# Side-chain changes in a minibinder against an archaeal radical SAM protein

Our target was a radical SAM core domain-containing protein, possibly just one domain of it, from a Candidatus Woesearchaeota archaeon. The site comprised a β-sheet edge with neighboring helices and loops.

Target sequence: MKFGVHYAAWIGGEPLVPSARDITLGISERNQKVATIICTNGDFVDEKAADRIASSRSIVPFISIDGLRDLHDKRRGEGSYDNALKAMGRFKERKAMIGYSTTITSENFREVSSERFMDEMVKIAPS

Starting 91-residue minibinder: MKLVLENPPFGDLDDFTFRLESPKGEINVEVKVDEDGNVTILIFVEKKKKKKKKKRRFFYIIQIDKNVPLSSEELIKLIIRIATYYLKKLS

In silico complex, binder last:
């Protein structure tokens, strides 16, 4: 309890796919006493989703980044890194609070713990 | 830099929290291990700014694939190194 806030997290799957988005976000919007963490690859963060998430006081999007461009795209698909950056940009434009998520694997653990990677992640953080 | 362990890990990873404190801010880390052995680490960084009254916050979640070739001790050291770097860099 040292964080001073209670939270729930949507970590598995992609909660912003259109078939699940209204349910996932609706649950979070109805439980505003609890901060909700939503981990997303960013593929489904269009302007409407970004507006809805940014207007909520209880939702914090965590954008998945598993490495720099080449390694991230190898794991999550071609173009995925750029989609994640675009999603980050949409949240930053709206001054939303953003978190970041990394899955550490046998392939990426050296890169995601490197200064080069961590410096890139810091560039996105609001000052 | 001061490390405060509130539920220090011994042996295999289990749920715990720890806090890294410095004059420039603090990092709180929460580690959760589910029944299947999946590990999720929540890192919450609060940075104090001298010229601005607002705190800078950085939220990071790390998930550990079961097949990572690191022992629990090596993983803990890696997480502490990552958290320490972010605290230093966000300061």
């Amino acid at each position: 309890m040292k964080f001073g806030v209670h939270y729930a997290a949507w970590i598995g799957g992609e909660p912003l796919v259109p078939s699940a988005r209204d349910i996932t976000l609706g649950i979070s919007e109805r439980n505003q006493k609890v901060a909700t963490i939503i981990c997303t690859n960013g593929d489904f963060v269009d302007e409407k989703a970004a507006d809805r998430i940014a207007s909520s006081r209880s939702i914090v999007p965590f954008i998945s980044i598993d490495g720099l461009r080449d390694l991230h795209d190898k794991r999550r698909g071609e173009g995925s890194y750029d989609n994640a950056l675009k999603a980050m940009g949409r949240f930053k434009e709206r001054k939303a609070m953003i978190g970041y998520s990394t899955t550490i694997t046998s392939e990426n653990f050296r890169e995601v713990s490197s200064e080069r990677f961590m410096d890139e992640m810091v560039k996105i953080a609001p000052s | 830099m001061k490390l405060v362990l509130e539920n220090p890990p011994f042996g295999d990873l289990d749920d715990f929290t720890f806090r890294l404190e410095s004059p420039k801010g603090e990092i709180n880390v929460e580690v959760k291990v589910d029944e299947d052995g999946n590990v999720t680490i929540l890192i919450f960084v609060e940075k104090k700014k001298k010229k601005k009254k607002k705190k800078r916050r950085f939220f990071y979640i790390i998930q550990i694939d079961k097949n990572v070739p690191l022992s629990s001790e090596e993983l803990i050291k890696l997480i502490i190194r990552i958290a320490t770097y972010y605290l230093k860099k966000l300061s």

The binder paired its fifth strand with the target's sheet and laid its helix alongside. Every complex here was modeled, so each binding outcome is a prediction, not a measurement. Each candidate was compared with its parent, the best design so far.

## K52L

K52L was predicted to be neutral. Neither side chain at this binder loop position held a steady target contact, so we kept the parent.

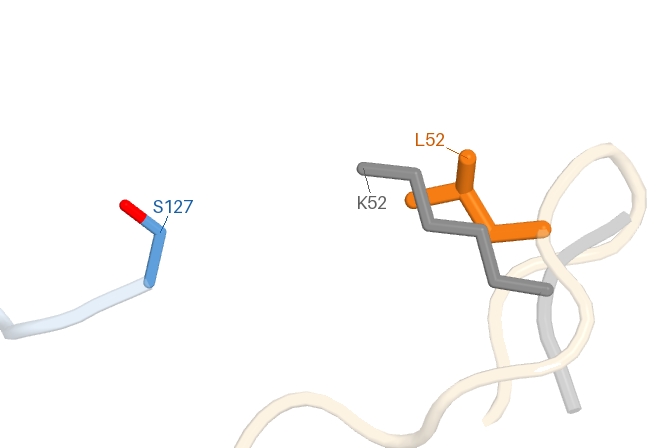
K52L near target S127, with the old side chain gray, the new one orange and target residues blue. These views use one predicted model apiece and draw its polar contacts as dashes; the description keeps to bonds found in a majority of the models.

## E30Q

E30Q, in the third strand, was expected to leave affinity about the same. Glutamate had grazed target F3, while glutamine hydrogen-bonded to target Y7. That bond brought no evident gain, and the parent stayed.

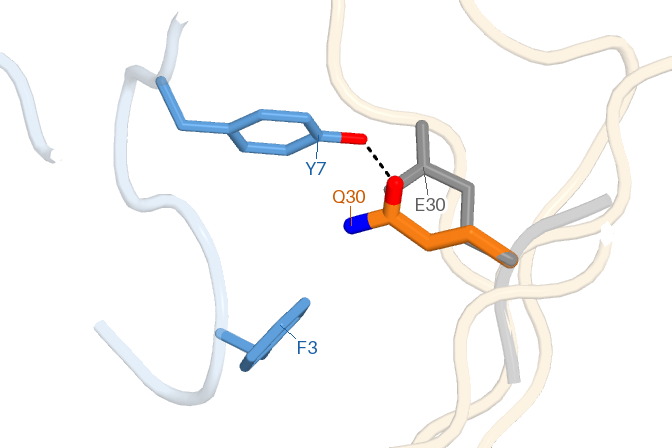
E30Q with target F3 and Y7.

## L78T

For L78T, in the helix, the predicted effect was negligible. Leucine had rested on target S113; the smaller threonine met target F109 instead, while binder P69 lost its packing. We kept leucine.

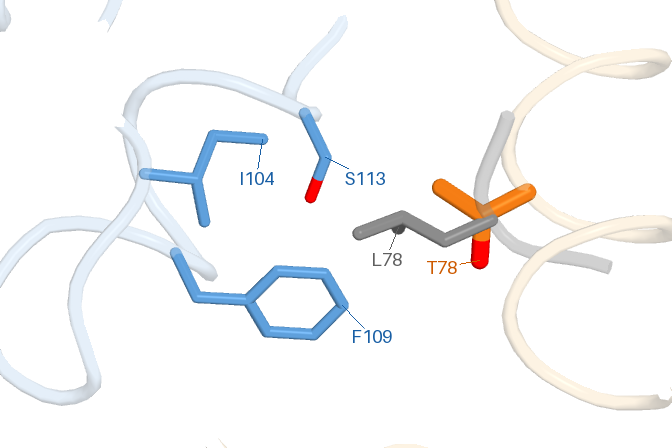
L78T with target I104, F109 and S113.

## R56L/Y60K

R56L/Y60K, both in the fifth strand, was predicted to impair binding and was dropped. Position 56 moved from target S127 to M97. Lysine 60 kept the hydrogen bond to target T102 but lost tyrosine's packing on Y100, S101 and T102. Either change could have been responsible.

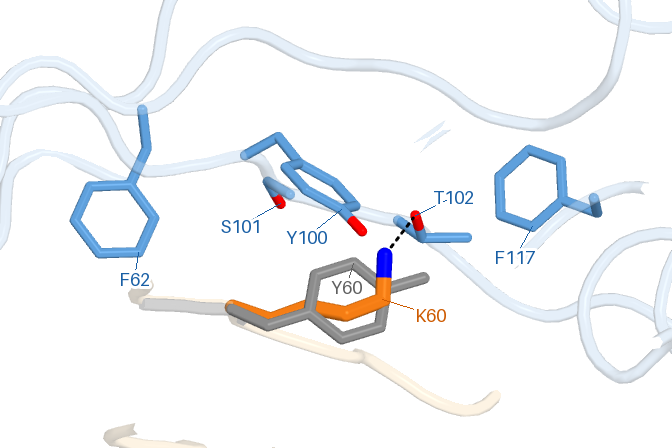
Y60K with target F62, Y100, S101 and T102.

## K32G

K32G was predicted to bind about as well as the parent, which stayed. This third-strand position had no steady target contact before or after.

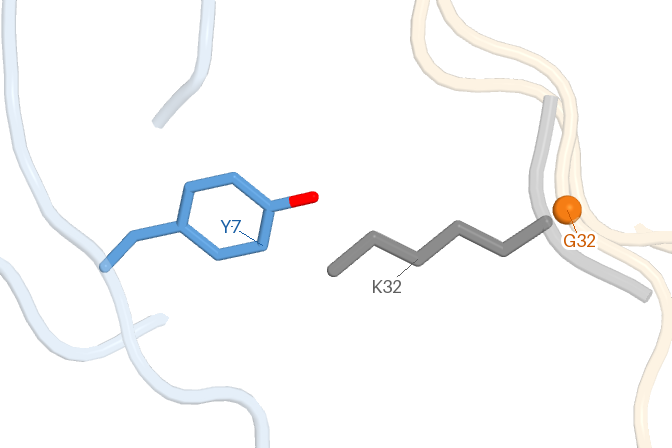
K32G near target Y7.

## E6R/L90F

The predicted effect of E6R/L90F was neutral. Loop position 6 stayed clear of the target. At the helix's end, phenylalanine kept leucine's contact with target V122 and added A125, but we retained neither change.

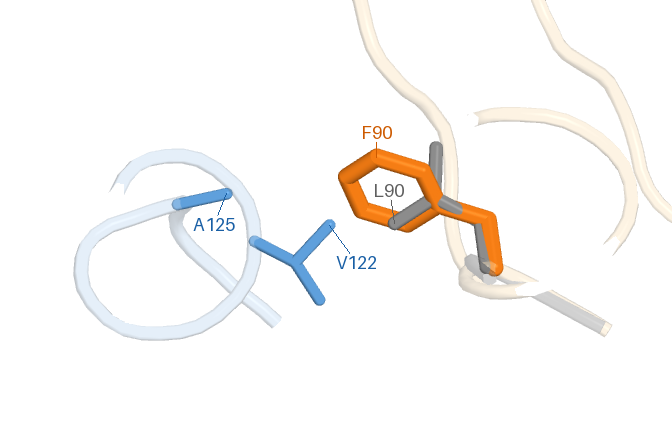
L90F with target V122 and A125.

## L42V/I61V

L42V/I61V was expected to make little difference to affinity and was set aside. In the fourth strand, position 42 traded a glancing contact with target I37 for packing on F3. In the fifth, valine 61 lost target I37 and S101 but kept F62 and the backbone bonds to Y100 and T102, perhaps the more important connections.

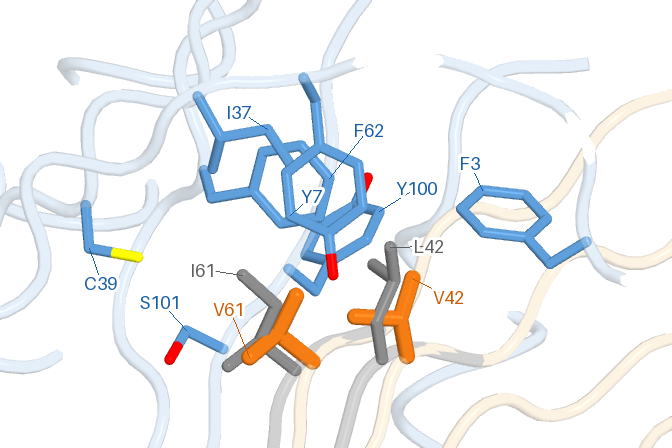
L42V/I61V with target residues including F3, I37 and F62.

## I64V/Y85E

I64V/Y85E was predicted to be neutral, leaving the parent in place. Strand position 64 loosened its hold on target I104. In the helix, glutamate 85 kept target M118, lost the hydrogen bond to D119 and approached the like-charged E115. Binder K89 gained a salt bridge to that same E115, possibly compensating.

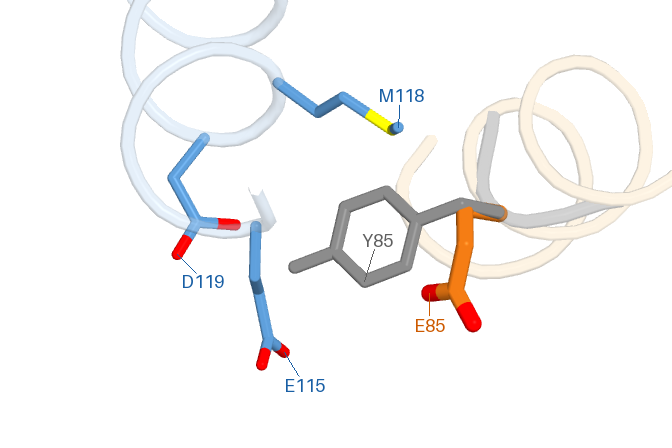
Y85E with target E115, M118 and D119.

## V68F

V68F was predicted to improve binding and became the parent. From the loop before the helix, valine had reached target I104 and T105. Phenylalanine also covered S106 and F109, and binder L78 joined it on F109. The ring probably filled out a hydrophobic cluster, outweighing a few contacts lost elsewhere.

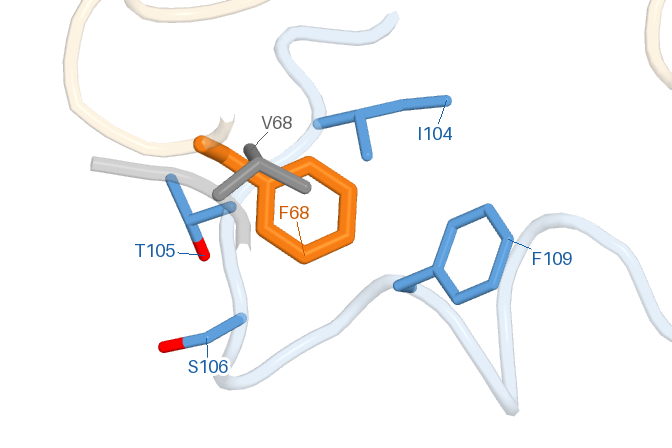
V68F with target I104, T105, S106 and F109.

## F58N

F58N was expected to reduce affinity sharply and was discarded. This fifth-strand phenylalanine had packed against target Y100 and A125, whereas asparagine only brushed A125 and P126. A small polar amide was presumably poor cover for that nonpolar surface.

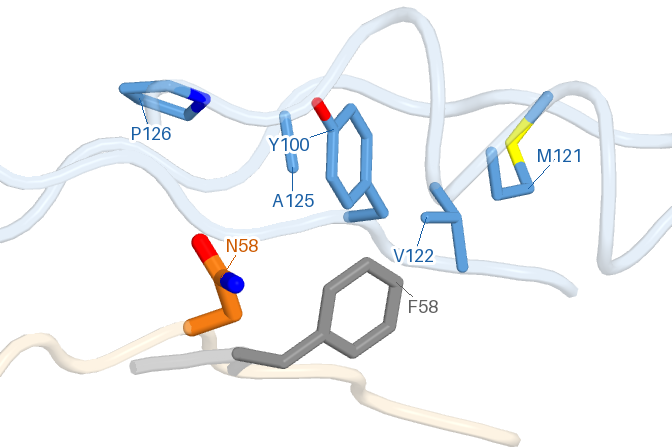
F58N with target Y100, A125 and P126.

## Y86H

With Y86H, in the helix, predicted binding was essentially unchanged. Histidine kept the hydrogen bond to target Y100 and contact with M118, but gave up packing on Y100, M121 and V122. The smaller ring apparently sufficed, though we kept tyrosine.

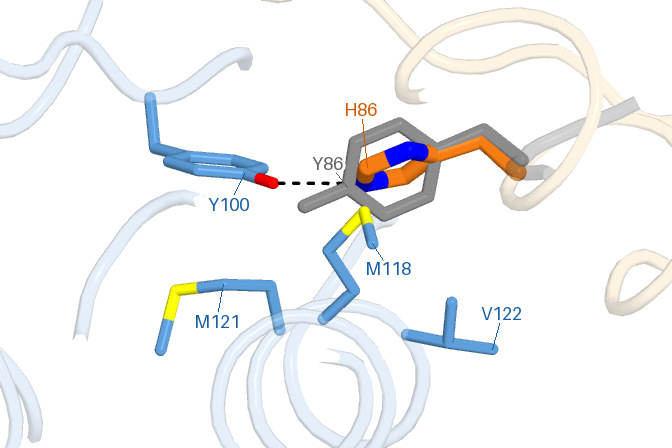
Y86H with target Y100, M118, M121 and V122.

## F68Y

F68Y was predicted to be deleterious, so phenylalanine stayed. Both rings touched target I104, T105, S106 and F109, leaving the result unexplained by contacts. One possibility is that the added hydroxyl shed water without finding a partner.

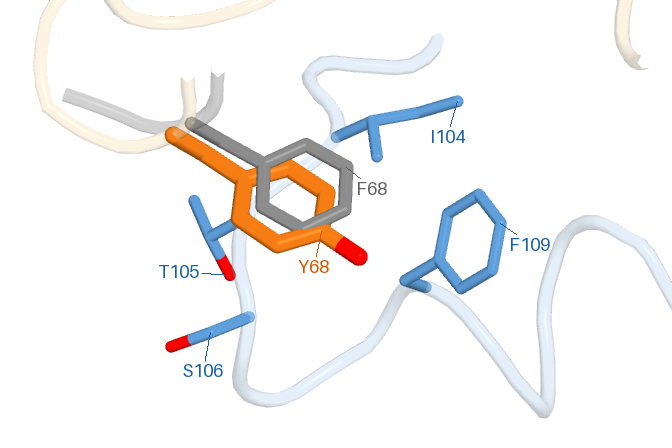
F68Y with target I104, T105, S106 and F109.

## F59Q/I62N

F59Q/I62N was predicted to bind far worse and was dropped. Glutamine 59 preserved the backbone bond to target Y100 but lost packing on F62 and M97. Asparagine 62 only skimmed target I104, where isoleucine had packed. Strand pairing apparently needed nonpolar support, although we could not apportion the loss between the changes.

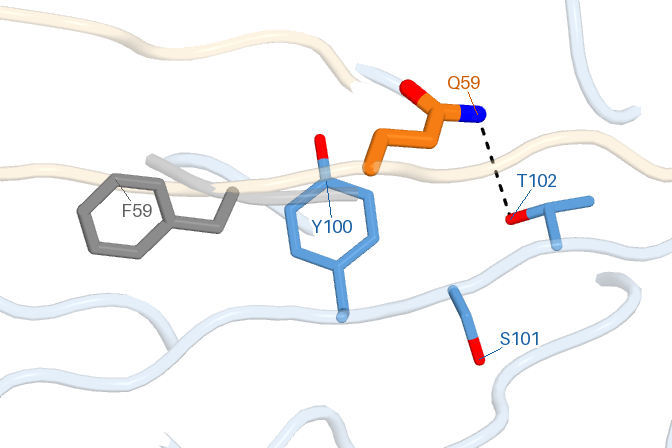
F59Q with target Y100, S101 and T102, the old binder overlaid on the new pose.

## L90N

The predicted effect of L90N was negative, and leucine stayed. In these models neither residue steadily touched the target, though binder Y85 lost packing on target D119. Since phenylalanine had been tolerated here, a hydrophobic residue may have helped seat the helix.

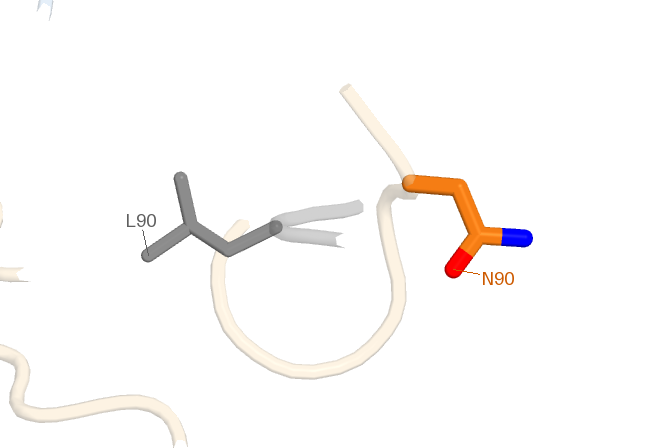
L90N, with the old binder overlaid on the new pose and no target residue close enough to draw.

## Y60A

Y60A was expected to enhance affinity and was carried forward. In this parent, tyrosine packed only on target Y100. Alanine kept that contact, and binder I62 gained target T102. Removing bulk may have let the paired strands settle together.

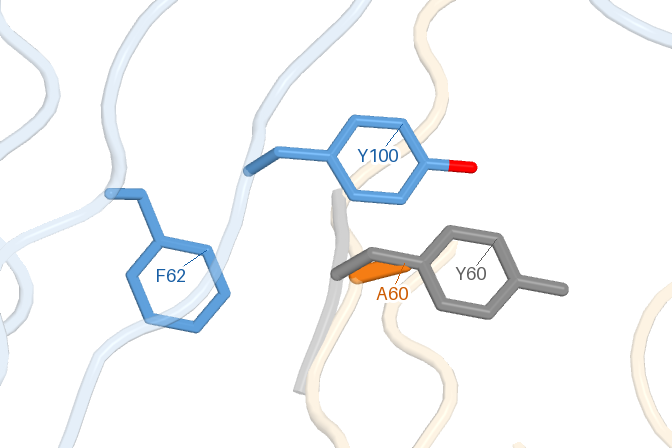
Y60A with target F62 and Y100.

## K32E

K32E was predicted to be neutral. Glutamate hydrogen-bonded to target Y7, where lysine had made no steady contact. As with E30Q, a bond to Y7 was not enough to displace the parent.

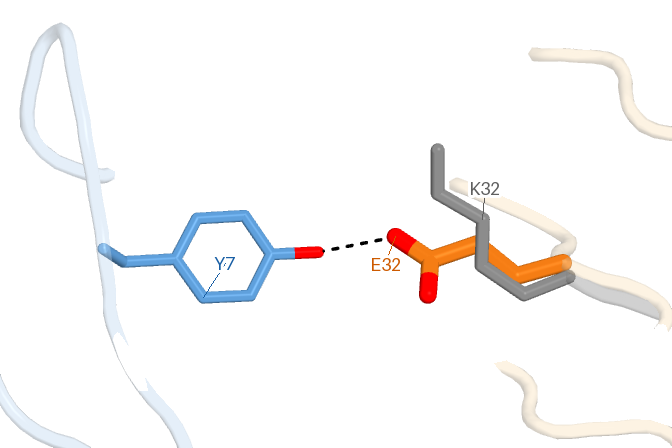
K32E with target Y7.

## E30R/L42Y

E30R/L42Y was predicted to be beneficial and became the parent. Arginine 30 kept the packing and hydrogen bond that glutamate had by then made with target Y7, and added F3. Tyrosine 42 extended leucine's contacts with target Y7 and I37 to F3 and I11. Broader coverage of this nonpolar patch plausibly helped, but neither change was tested alone.

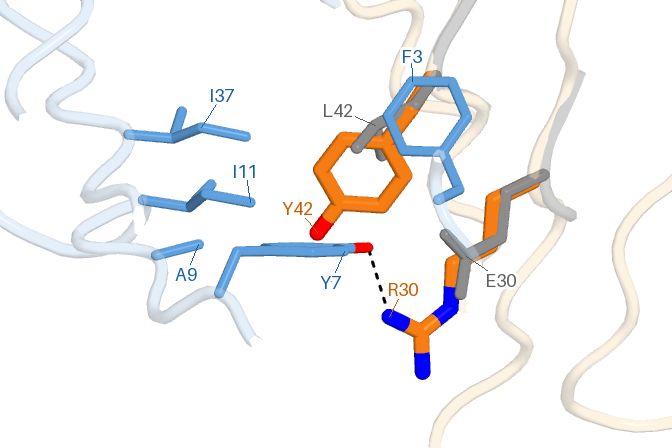
E30R/L42Y with target F3, Y7, A9, I11 and I37.

## S22L/Q63R

S22L/Q63R left predicted affinity about level and was not kept. Position 22, in the second strand, remained out of contact. Arginine 63 retained the backbone bonds to target T102 and I104 and packing on T103. It also reached target I11, while binder Y42 lost Y7.

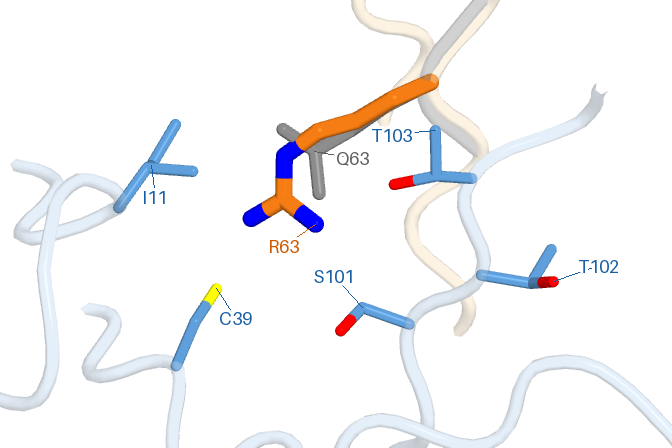
Q63R with target I11, T102 and T103.

## K32E/R56L

K32E/R56L was predicted to bind worse and was discarded. Glutamate 32 bonded to target Y7 while binder R30 lost hold of it, suggesting competition. Position 56 exchanged light contacts with target A125 and P126 for one with M97. R56L had now appeared in two unfavorable pairs, making it a suspect, but K32E had been neutral only before R30 arrived.

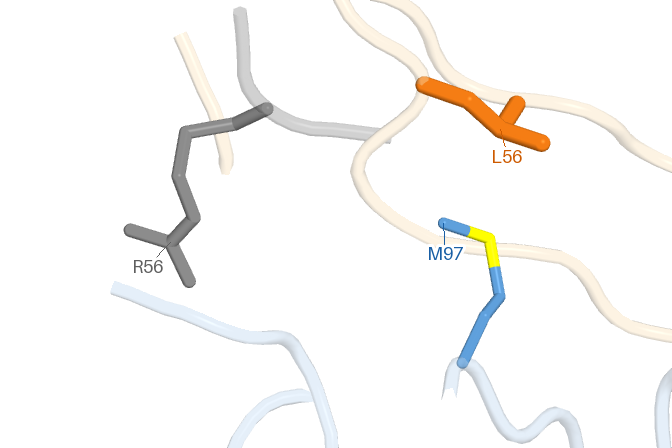
R56L near target M97, the old binder overlaid on the new pose.

## The resulting design

The best design carried E30R/L42Y/Y60A/V68F. It was predicted to bind far better than the start, with a confidently modeled interface.

Final sequence: MKLVLENPPFGDLDDFTFRLESPKGEINVRVKVDEDGNVTIYIFVEKKKKKKKKKRRFFAIIQIDKNFPLSSEELIKLIIRIATYYLKKLS

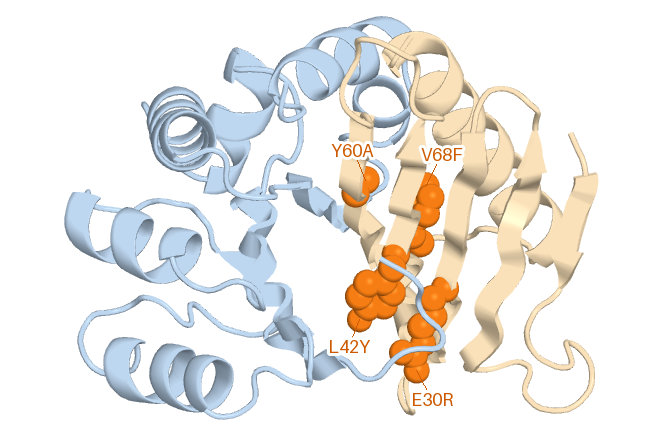
The final complex, with the target pale blue, the binder pale orange and changed side chains as orange spheres.

## What this target wants

The predictions favored a strand whose positions 59, 61 and 63 made backbone bonds to target Y100, T102 and I104, supported by nonpolar side chains. Binder F58 covered target Y100 and A125, F59 covered F62 and M97, and I62 lay against I104. At position 60, alanine was preferred to tyrosine.

On one flank, the models favored phenylalanine at binder 68, against target I104 and F109. On the other, they favored R30 and Y42 together over target F3, Y7, I11 and I37. The binder's helix met target M118, D119 and V122 through Y85, Y86 and K89, with some tolerance for substitution at 85 and 86.

The predictions argued against polar amides at binder 58, at 90, or at 59 and 62 together, and against tyrosine at 68. They also gave reason for caution about leucine at 56. An added hydrogen bond to target Y7 offered little predicted benefit by itself; well-fitted packing around the paired strand appeared to matter more.